A nanobody against the cryptic POLO box 2 domain of PLK4

The site on the cryptic POLO box 2 domain of Aedes aegypti PLK4, a serine/threonine kinase, posed a mixed chemical problem. A helix presented aliphatic side chains next to polar ones, a strand offered tyrosines and backbone groups, and a loop ran from hydrophobic residues into arginines. A binder had to cover the greasy surface while finding partners for any polar groups it buried.

Target sequence: TPKITYYSEKAKCQLMETLEDYEASFYSGTKIIKSPQDGVKFVDSSGIAIKTIASLSSSQNAEYQHFQQTLEHCLNIERALSAIQTGKTFPLIIGRRPANAPLT

Starting nanobody, 119 residues: QLQLVESGGGLVQAGGSLRLSCTASGRTEGMGWFRQGPGKEREFVALIFRNIERPYYADSVKGRFTISRDNAKNTLYLQMNSLKSEDTAVYYCAAIRQIGGPGTLEFYWGKGTRVTVSS

The predicted pose of the binder on its target:
Amino acid sequence: TPKITYYSEKAKCQLMETLEDYEASFYSGTKIIKSPQDGVKFVDSSGIAIKTIASLSSSQNAEYQHFQQTLEHCLNIERALSAIQTGKTFPLIIGRRPANAPLT
Amino acid sequence: QLQLVESGGGLVQAGGSLRLSCTASGRTEGMGWFRQGPGKEREFVALIFRNIERPYYADSVKGRFTISRDNAKNTLYLQMNSLKSEDTAVYYCAAIRQIGGPGTLEFYWGKGTRVTVSS
Repeated sequence: TPKITYYSEKAKCQLMETLEDYEASFYSGTKIIKSPQDGVKFVDSSGIAIKTIASLSSSQNAEYQHFQQTLEHCLNIERALSAIQTGKTFPLIIGRRPANAPLT
Repeated sequence: QLQLVESGGGLVQAGGSLRLSCTASGRTEGMGWFRQGPGKEREFVALIFRNIERPYYADSVKGRFTISRDNAKNTLYLQMNSLKSEDTAVYYCAAIRQIGGPGTLEFYWGKGTRVTVSS
């Protein structure tokens, strides 16, 4: 089972217990899968694997960017959960002061 | 600055139930509860993220406590059943905001609400 299942506005994203296996299943029908064995695979809505990232269309590139962003977000969530579960050493950020003036 | 307002604490007999609420002044990526009992360090109780269906619980409360949220009201709830004397603590609402892009999660804390479980 996945360690984290994250539902973004564009995809169902799953980070596995290994933290090295990650899958974004886009609501458009495409899938992007990362594994240590195969690296990153892009599978279109027809189930056909795209062999190179350089050949991605504009919309496929947008999906790839979203995949990378959600992976980083899921890893940050996992780091927060790990810190919380160990109890005593998780980072506590009380919030930000405005820099030199209200940012509004 | 994100503000968190807790309510629902009080005195309750062992075996009883209590429901805590926490309202955030803005959008959060996650919300949860921590508690600090007399002479103890603050400990995790429960946490839920906006986009993750699975809630997270400390082992000591699994099966007895249920965390839930109302995203439209930015409100978090903790239903506490089968309360024990060791559940006596100040319960702190916590909130997690994503600051900037995918890089930073920041934690915010409420003032706490006291729960006392008497025998």

Every structure and outcome here reflects a computed view of the interface, and none was measured at the bench. Numbering is sequential along each chain and follows no antibody scheme.

At the start, binder Phe49, Ile52, Tyr56 and Leu105 lay along the target helix around Ile77 and Leu81, with binder Phe34 and Phe44 against its Ile84. Binder Asn51 hydrogen-bonded to the target strand at Tyr7, while binder Phe107 and Trp109 met the loop.

1. Mutating glutamine 98 to glutamate and leucine 105 to phenylalanine was predicted to make binding far weaker. Gln98 had only grazed target His73, whereas Leu105 had rested on target Asn76 and Ile77. The mutant could not be placed reliably, so there were no new contacts to show whether the charge or the ring was responsible. The starting design was retained.

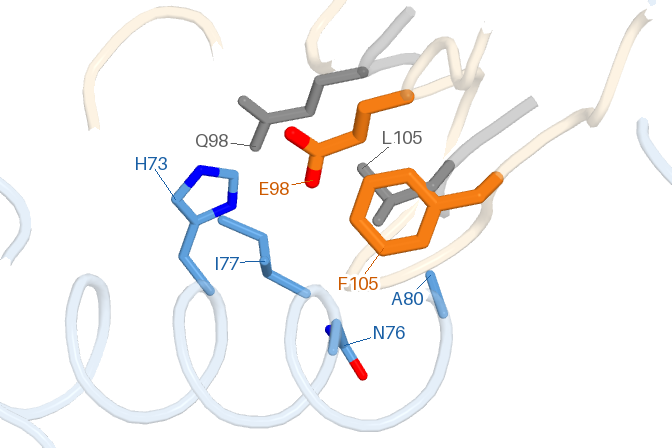
Glutamine 98 to glutamate and leucine 105 to phenylalanine, with old side chains gray, new ones orange, and target His73, Asn76, Ile77 and Ala80 blue. In every panel, a dashed line is a polar contact in that particular model; the discussion ignores those that don't recur across predictions.

2. With proline 102 changed to glycine, predicted affinity rose above that of the starting design. The proline had brushed target Glu72, and the glycine did little more, skimming Glu72 and Asn76. The gains came elsewhere: binder Phe44, Ile99 and Phe107 reached target Gln85, Pro98 and Pro91, respectively. Removing the proline ring probably freed the binder's third hypervariable loop to settle against the target. This mutation was carried forward.

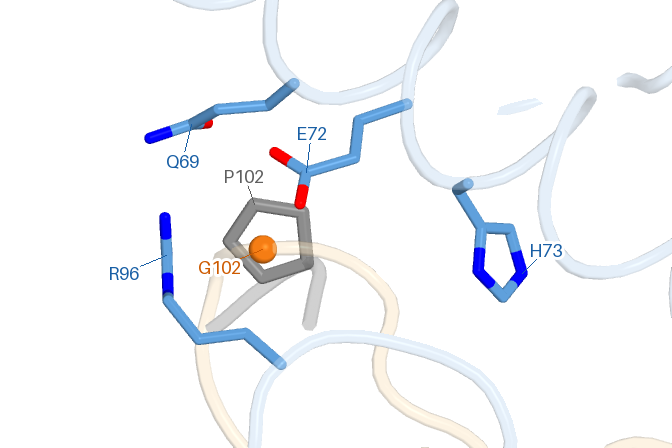
Proline 102 to glycine, with target Gln69, Glu72, His73 and Arg96.

3. The mutant combining glutamine 98 to glutamate with threonine 104 to proline was expected to bind less tightly than the best design so far. Glu98 kept the glutamine's contact with target His73 and added a hydrogen bond. Pro104 spread over target Ile93, Gly95, Arg96 and Arg97, but gave up the threonine's hydrogen bond to the Arg96 backbone. Farther away, binder Phe34 left target Phe90, and binder Phe49 left target Leu81. Those losses may have outweighed the local gains, and the pair was dropped.

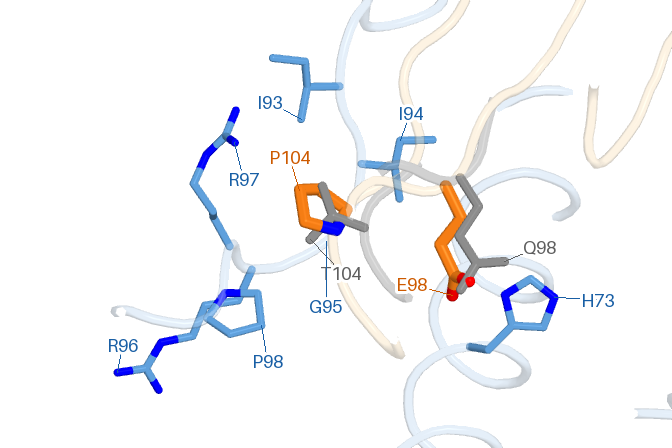
Glutamine 98 to glutamate and threonine 104 to proline, with target His73 and Ile93 through Pro98.

4. The model suggested that phenylalanine 49 to tryptophan and isoleucine 52 to glutamine left affinity far lower than before. Phe49 had covered target Ile77 and Leu81, and Ile52 had sat among target Ile4, Tyr6 and Ile77, where strand meets helix. No dependable pose emerged for the mutant. An amide would plausibly be unwelcome in that hydrophobic patch, although the bulkier indole could also have been at fault. Neither was kept.

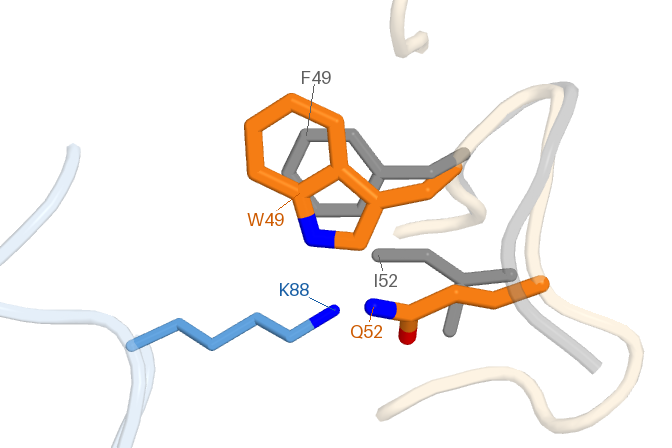
Phenylalanine 49 to tryptophan and isoleucine 52 to glutamine, with target Lys88 and the old binder laid onto the new pose.

5. Asparagine 51 to glycine, paired with leucine 105 to phenylalanine, greatly weakened predicted binding. Asn51 had lain against target Tyr6 and Tyr7 and bonded to the latter's backbone. Leu105 had linked two parts of the target, its side chain on Asn76 and Ile77 and its backbone bonded to Ile94. The mutant's position was too uncertain to interpret, and it was discarded. Suspicion fell on Phe105, shared with the first mutant, though neither case isolated it.

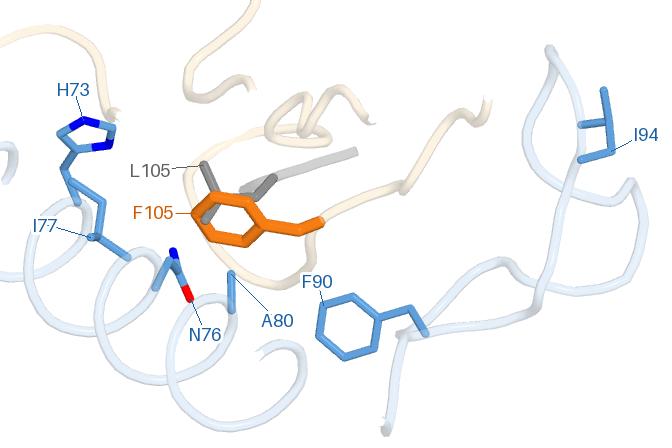
Leucine 105 to phenylalanine, with target Asn76, Ile77, Ala80 and Ile94.

6. Changing threonine 104 to tryptophan and leucine 105 to methionine was predicted to make binding much weaker. The indole lay across target Ile93, Arg96, Arg97 and Pro98, but the threonine's hydrogen bond to Arg96 was gone. Met105 preserved the backbone bond to target Ile94 while losing the leucine's hold on the helix, and binder Ile52 also came off target Ile77. Extra contact with the loop apparently could not repay losses on the helix. Both mutations were dropped.

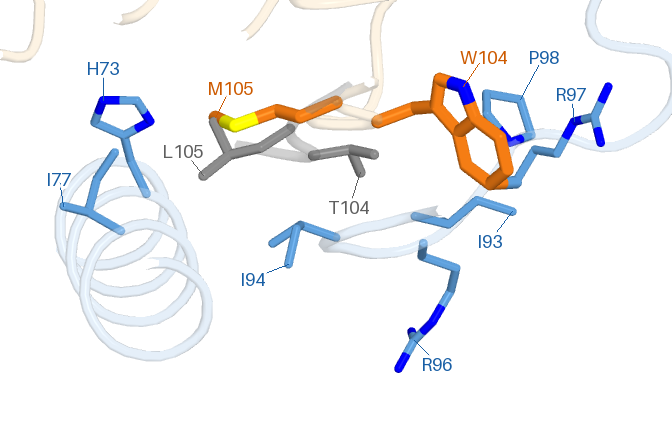
Threonine 104 to tryptophan and leucine 105 to methionine, with target Ile77, Ile93, Ile94 and Arg96 through Pro98.

7. With asparagine 51 changed to glycine and isoleucine 52 to phenylalanine, computed affinity increased over the best design so far. Gly51 retained the main-chain hydrogen bond to target Tyr7, which needs no side chain. Phe52 held the isoleucine's hydrophobic patch and also reached target His73. The pose shifted, pairing binder Glu53 with the backbone of target Thr5 and taking binder Phe34 off target Ile84. Longer pairing along the strand may have explained the gain, but neither mutation could be credited alone. Both were carried forward, joining Gly102.

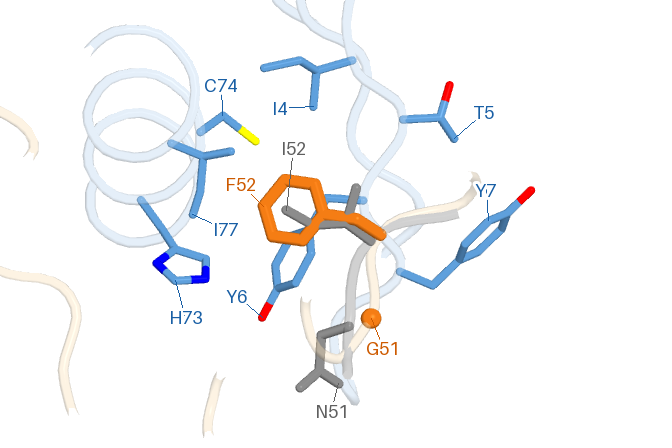
Asparagine 51 to glycine and isoleucine 52 to phenylalanine, with target Ile4 through Tyr7, His73 and Ile77, and the old binder superposed on the new pose.

8. The threonine 104 to glycine mutant was expected to bind less tightly than the best design so far. In the shifted pose Thr104 had no consistent partner, and the glycine only skimmed target Asn76 and Ile94 through Arg96. The binder moved again, so that its Ile99 left target His73 and Ile77 and its Gly100 lost a backbone hydrogen bond to target Asn76. Residue 104 therefore seemed to influence loop shape, with glycine perhaps too flexible. Threonine stayed.

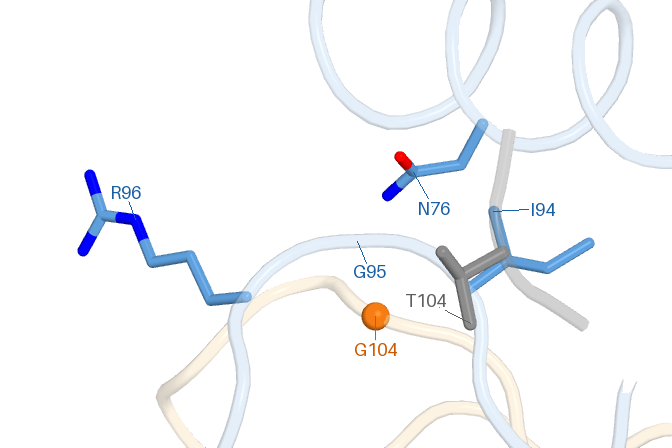
Threonine 104 to glycine, with target Asn76, Ile94, Gly95 and Arg96, and the old binder overlaid on the new pose.

9. The model indicated that phenylalanine 49 to tyrosine and leucine 105 to tryptophan left affinity much lower than before. Phe49 had been seated on target Ile77 and Leu81, and Leu105 by then on target Ala80. The mutant found no convincing placement. Burying a hydroxyl against aliphatic groups or crowding the helix with an indole could each have been costly, and both mutations were set aside.

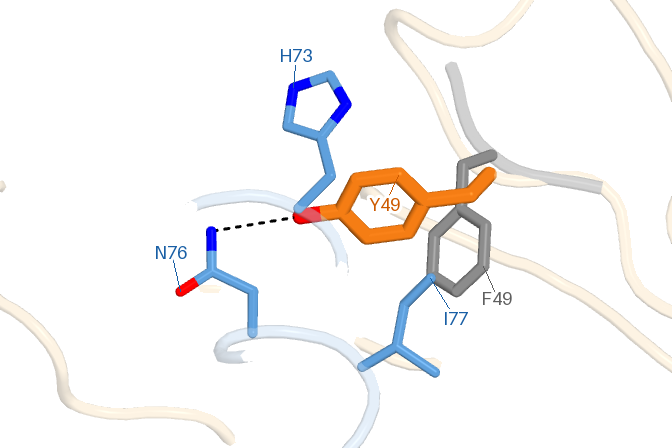
Phenylalanine 49 to tyrosine, with target His73, Asn76 and Ile77, and the old binder laid onto the new pose.

10. Glutamate 106 to valine, together with phenylalanine 107 to tryptophan, left predicted binding about as it was. Glu106 had lacked a steady partner, whereas the valine touched target Ile93 and Pro102. Phe107 had rested on target Pro91 and Ile93; the tryptophan covered Ile84, Pro91, Leu92 and Ile94 and bonded to the Leu92 backbone. However, the pose shifted, and binder Ile99 and Gly100 again lost their helix contacts. Gains and losses seemed to cancel, and the pair was not adopted.

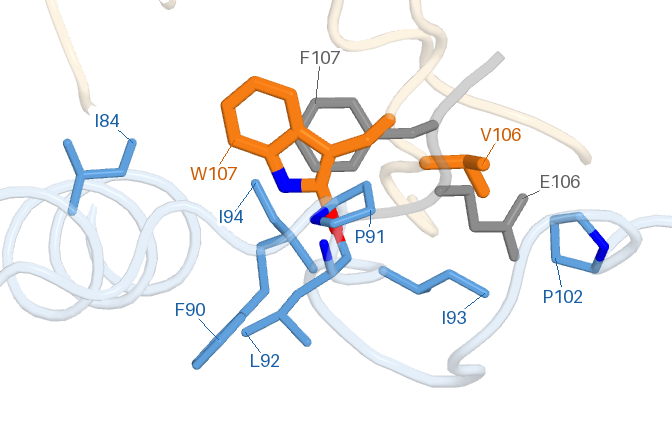
Glutamate 106 to valine and phenylalanine 107 to tryptophan, with target Ile84, Phe90 through Ile94, and Pro102.

11. Mutating glycine 102 to glutamate was predicted to make binding far weaker. The glycine's backbone had hydrogen-bonded to target Asn76, and the mutant had no trustworthy pose to compare. The loss belonged to this mutation alone, but the contacts could not distinguish among charge, bulk and reduced backbone freedom. Glycine was retained.

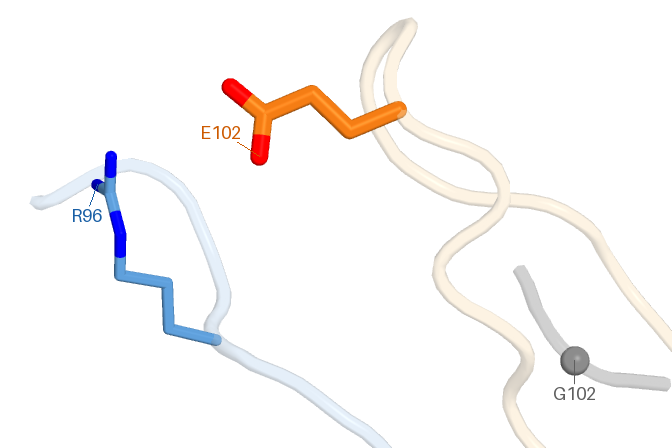
Glycine 102 to glutamate, with target Arg96 and the old binder superposed on the new pose.

12. With glycine 102 changed to leucine, predicted affinity fell below that of the best design so far. Leu102 kept the backbone bond to target Asn76 and added contact with target Arg96. As the pose moved, though, binder Ile99 left target His73 and Ile77, and binder Glu53 left target Tyr7. Even an uncharged side chain here appeared to disturb the seating, and it was not kept.

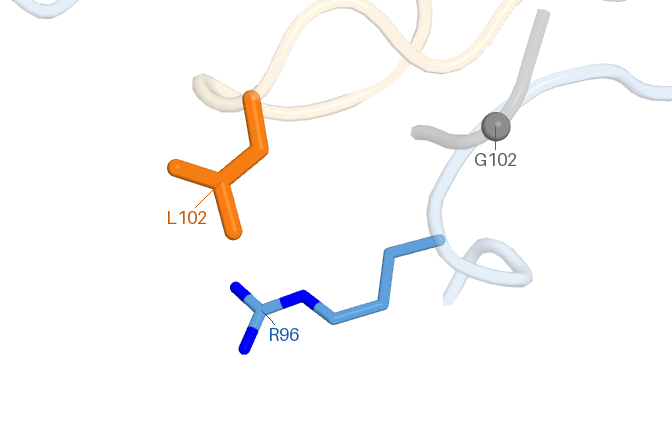
Glycine 102 to leucine, with target Arg96 and the old binder overlaid on the new pose.

13. The mutant carrying leucine 47 to methionine and glycine 102 to tyrosine was expected to bind slightly less tightly than the best design so far. Met47 settled on target Ile84, which the leucine had scarcely reached. Tyr102 kept the bond to target Asn76 and lay against Gln69 and His73, but another shift cost binder Ile99 and Gly100 their helix contacts. Either new side chain might have softened that loss. Neither went forward.

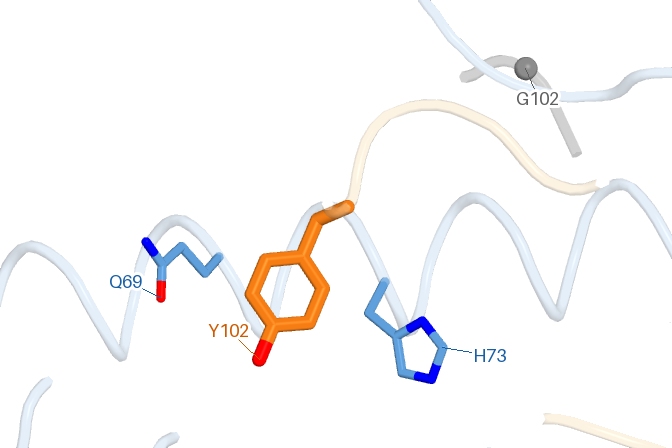
Glycine 102 to tyrosine, with target Gln69 and His73, and the old binder laid onto the new pose.

14. The model suggested that phenylalanine 52 to isoleucine and threonine 104 to proline left affinity higher than before. The restored Ile52 gave up target His73 but held Ile4, Tyr6 and Ile77. Pro104 lay on target Gly95, Arg96 and Arg97, where the threonine had lacked a stable contact. In the new pose binder Gln98 hydrogen-bonded to target His73, while binder Glu53 released target Thr5. Proline may have braced the loop usefully; its poorer showing in the third mutant could have reflected the accompanying Glu98 or the different background. Both mutations were kept.

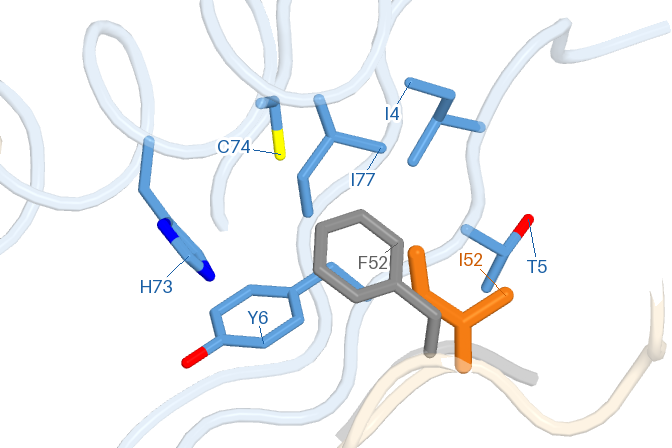
Phenylalanine 52 to isoleucine, with target Ile4, Tyr6, His73 and Ile77.

15. Arginine 54 to glutamine left computed binding essentially unchanged. The arginine had only brushed target Lys3, and the glutamine found no lasting partner. Binder Phe44 gained target Gln85, while binder Ile52 lost target Ile4. Removing a positive charge near a lysine brought no evident benefit, probably because this position was peripheral. Arginine stayed.

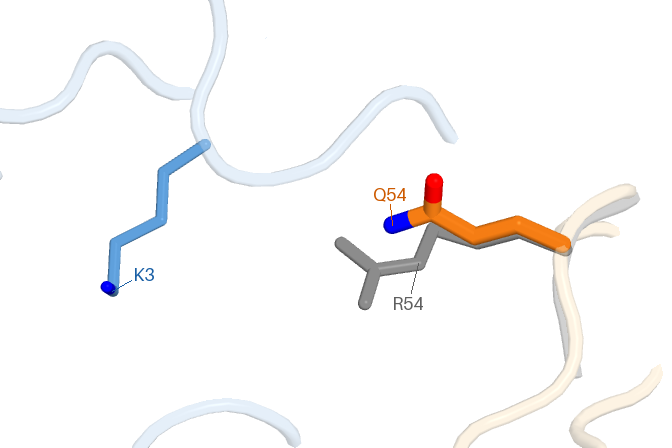
Arginine 54 to glutamine, with target Lys3.

16. Changing tyrosine 56 to tryptophan and leucine 105 to serine was predicted to make binding much weaker. Trp56 kept the tyrosine's contact with target Leu81 and added Gln85. Ser105 lost both the leucine's packing on target Asn76 and Ile77 and its backbone bond to Ile94, leaving only glancing contacts. The pose shifted, and binder Gln98 parted from target His73. The small, polar serine was the likelier cause, although it was not tested alone. The pair was rejected.

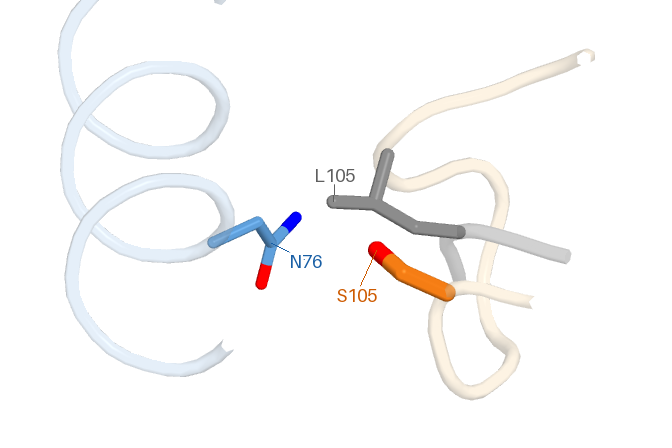
Leucine 105 to serine, with target Asn76 and the old binder superposed on the new pose.

The best design overall was the fourteenth mutant, predicted to bind far better than the start and modelled with a confident interface. Its net mutations were asparagine 51 to glycine, proline 102 to glycine and threonine 104 to proline.

Final nanobody: QLQLVESGGGLVQAGGSLRLSCTASGRTEGMGWFRQGPGKEREFVALIFRGIERPYYADSVKGRFTISRDNAKNTLYLQMNSLKSEDTAVYYCAAIRQIGGGGPLEFYWGKGTRVTVSS

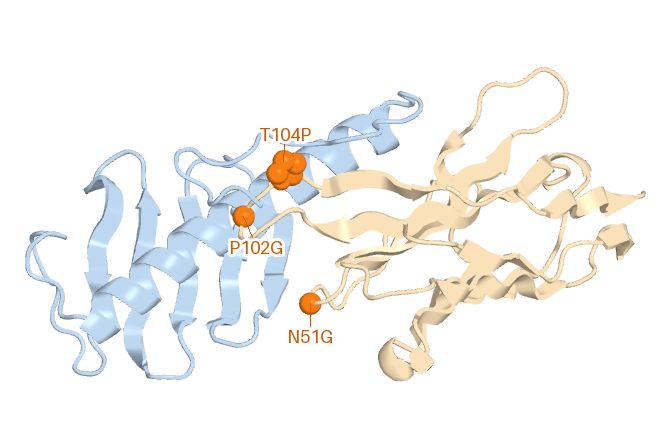
The final complex, with the target pale blue, the binder pale orange, and side chains that differ from the start as orange spheres.

The predictions favored a hydrophobic cover for the target helix: binder Phe49 and Tyr56 at target Leu81, binder Phe34 and Phe44 at target Ile84, and isoleucine or phenylalanine at binder position 52 among target Ile4, Tyr6 and Ile77. Aromatic residues at binder positions 107 and 109 covered the hydrophobic part of the loop. Backbone hydrogen bonds secured the flanks, joining binder Gly51, Leu105 and Phe107 to target Tyr7, Ile94 and Leu92, respectively.

Within the binder's third hypervariable loop, the favored combination was neutral Gln98 at target His73, glycine at 102, proline at 104 and leucine at 105 against target Asn76 and Ile77. Every mutant that replaced Leu105 was predicted to bind far more weakly, although each carried a second mutation. The predictions also argued against a side chain at binder position 102, especially glutamate, and against glycine at 104. On the weaker evidence of paired mutations, they disfavored glutamate at 98, glutamine at 52, and tryptophan or tyrosine at 49. Larger side chains often gained local contacts without improving predicted binding, particularly when the binder lost part of its hold on target His73, Asn76 and Ile77.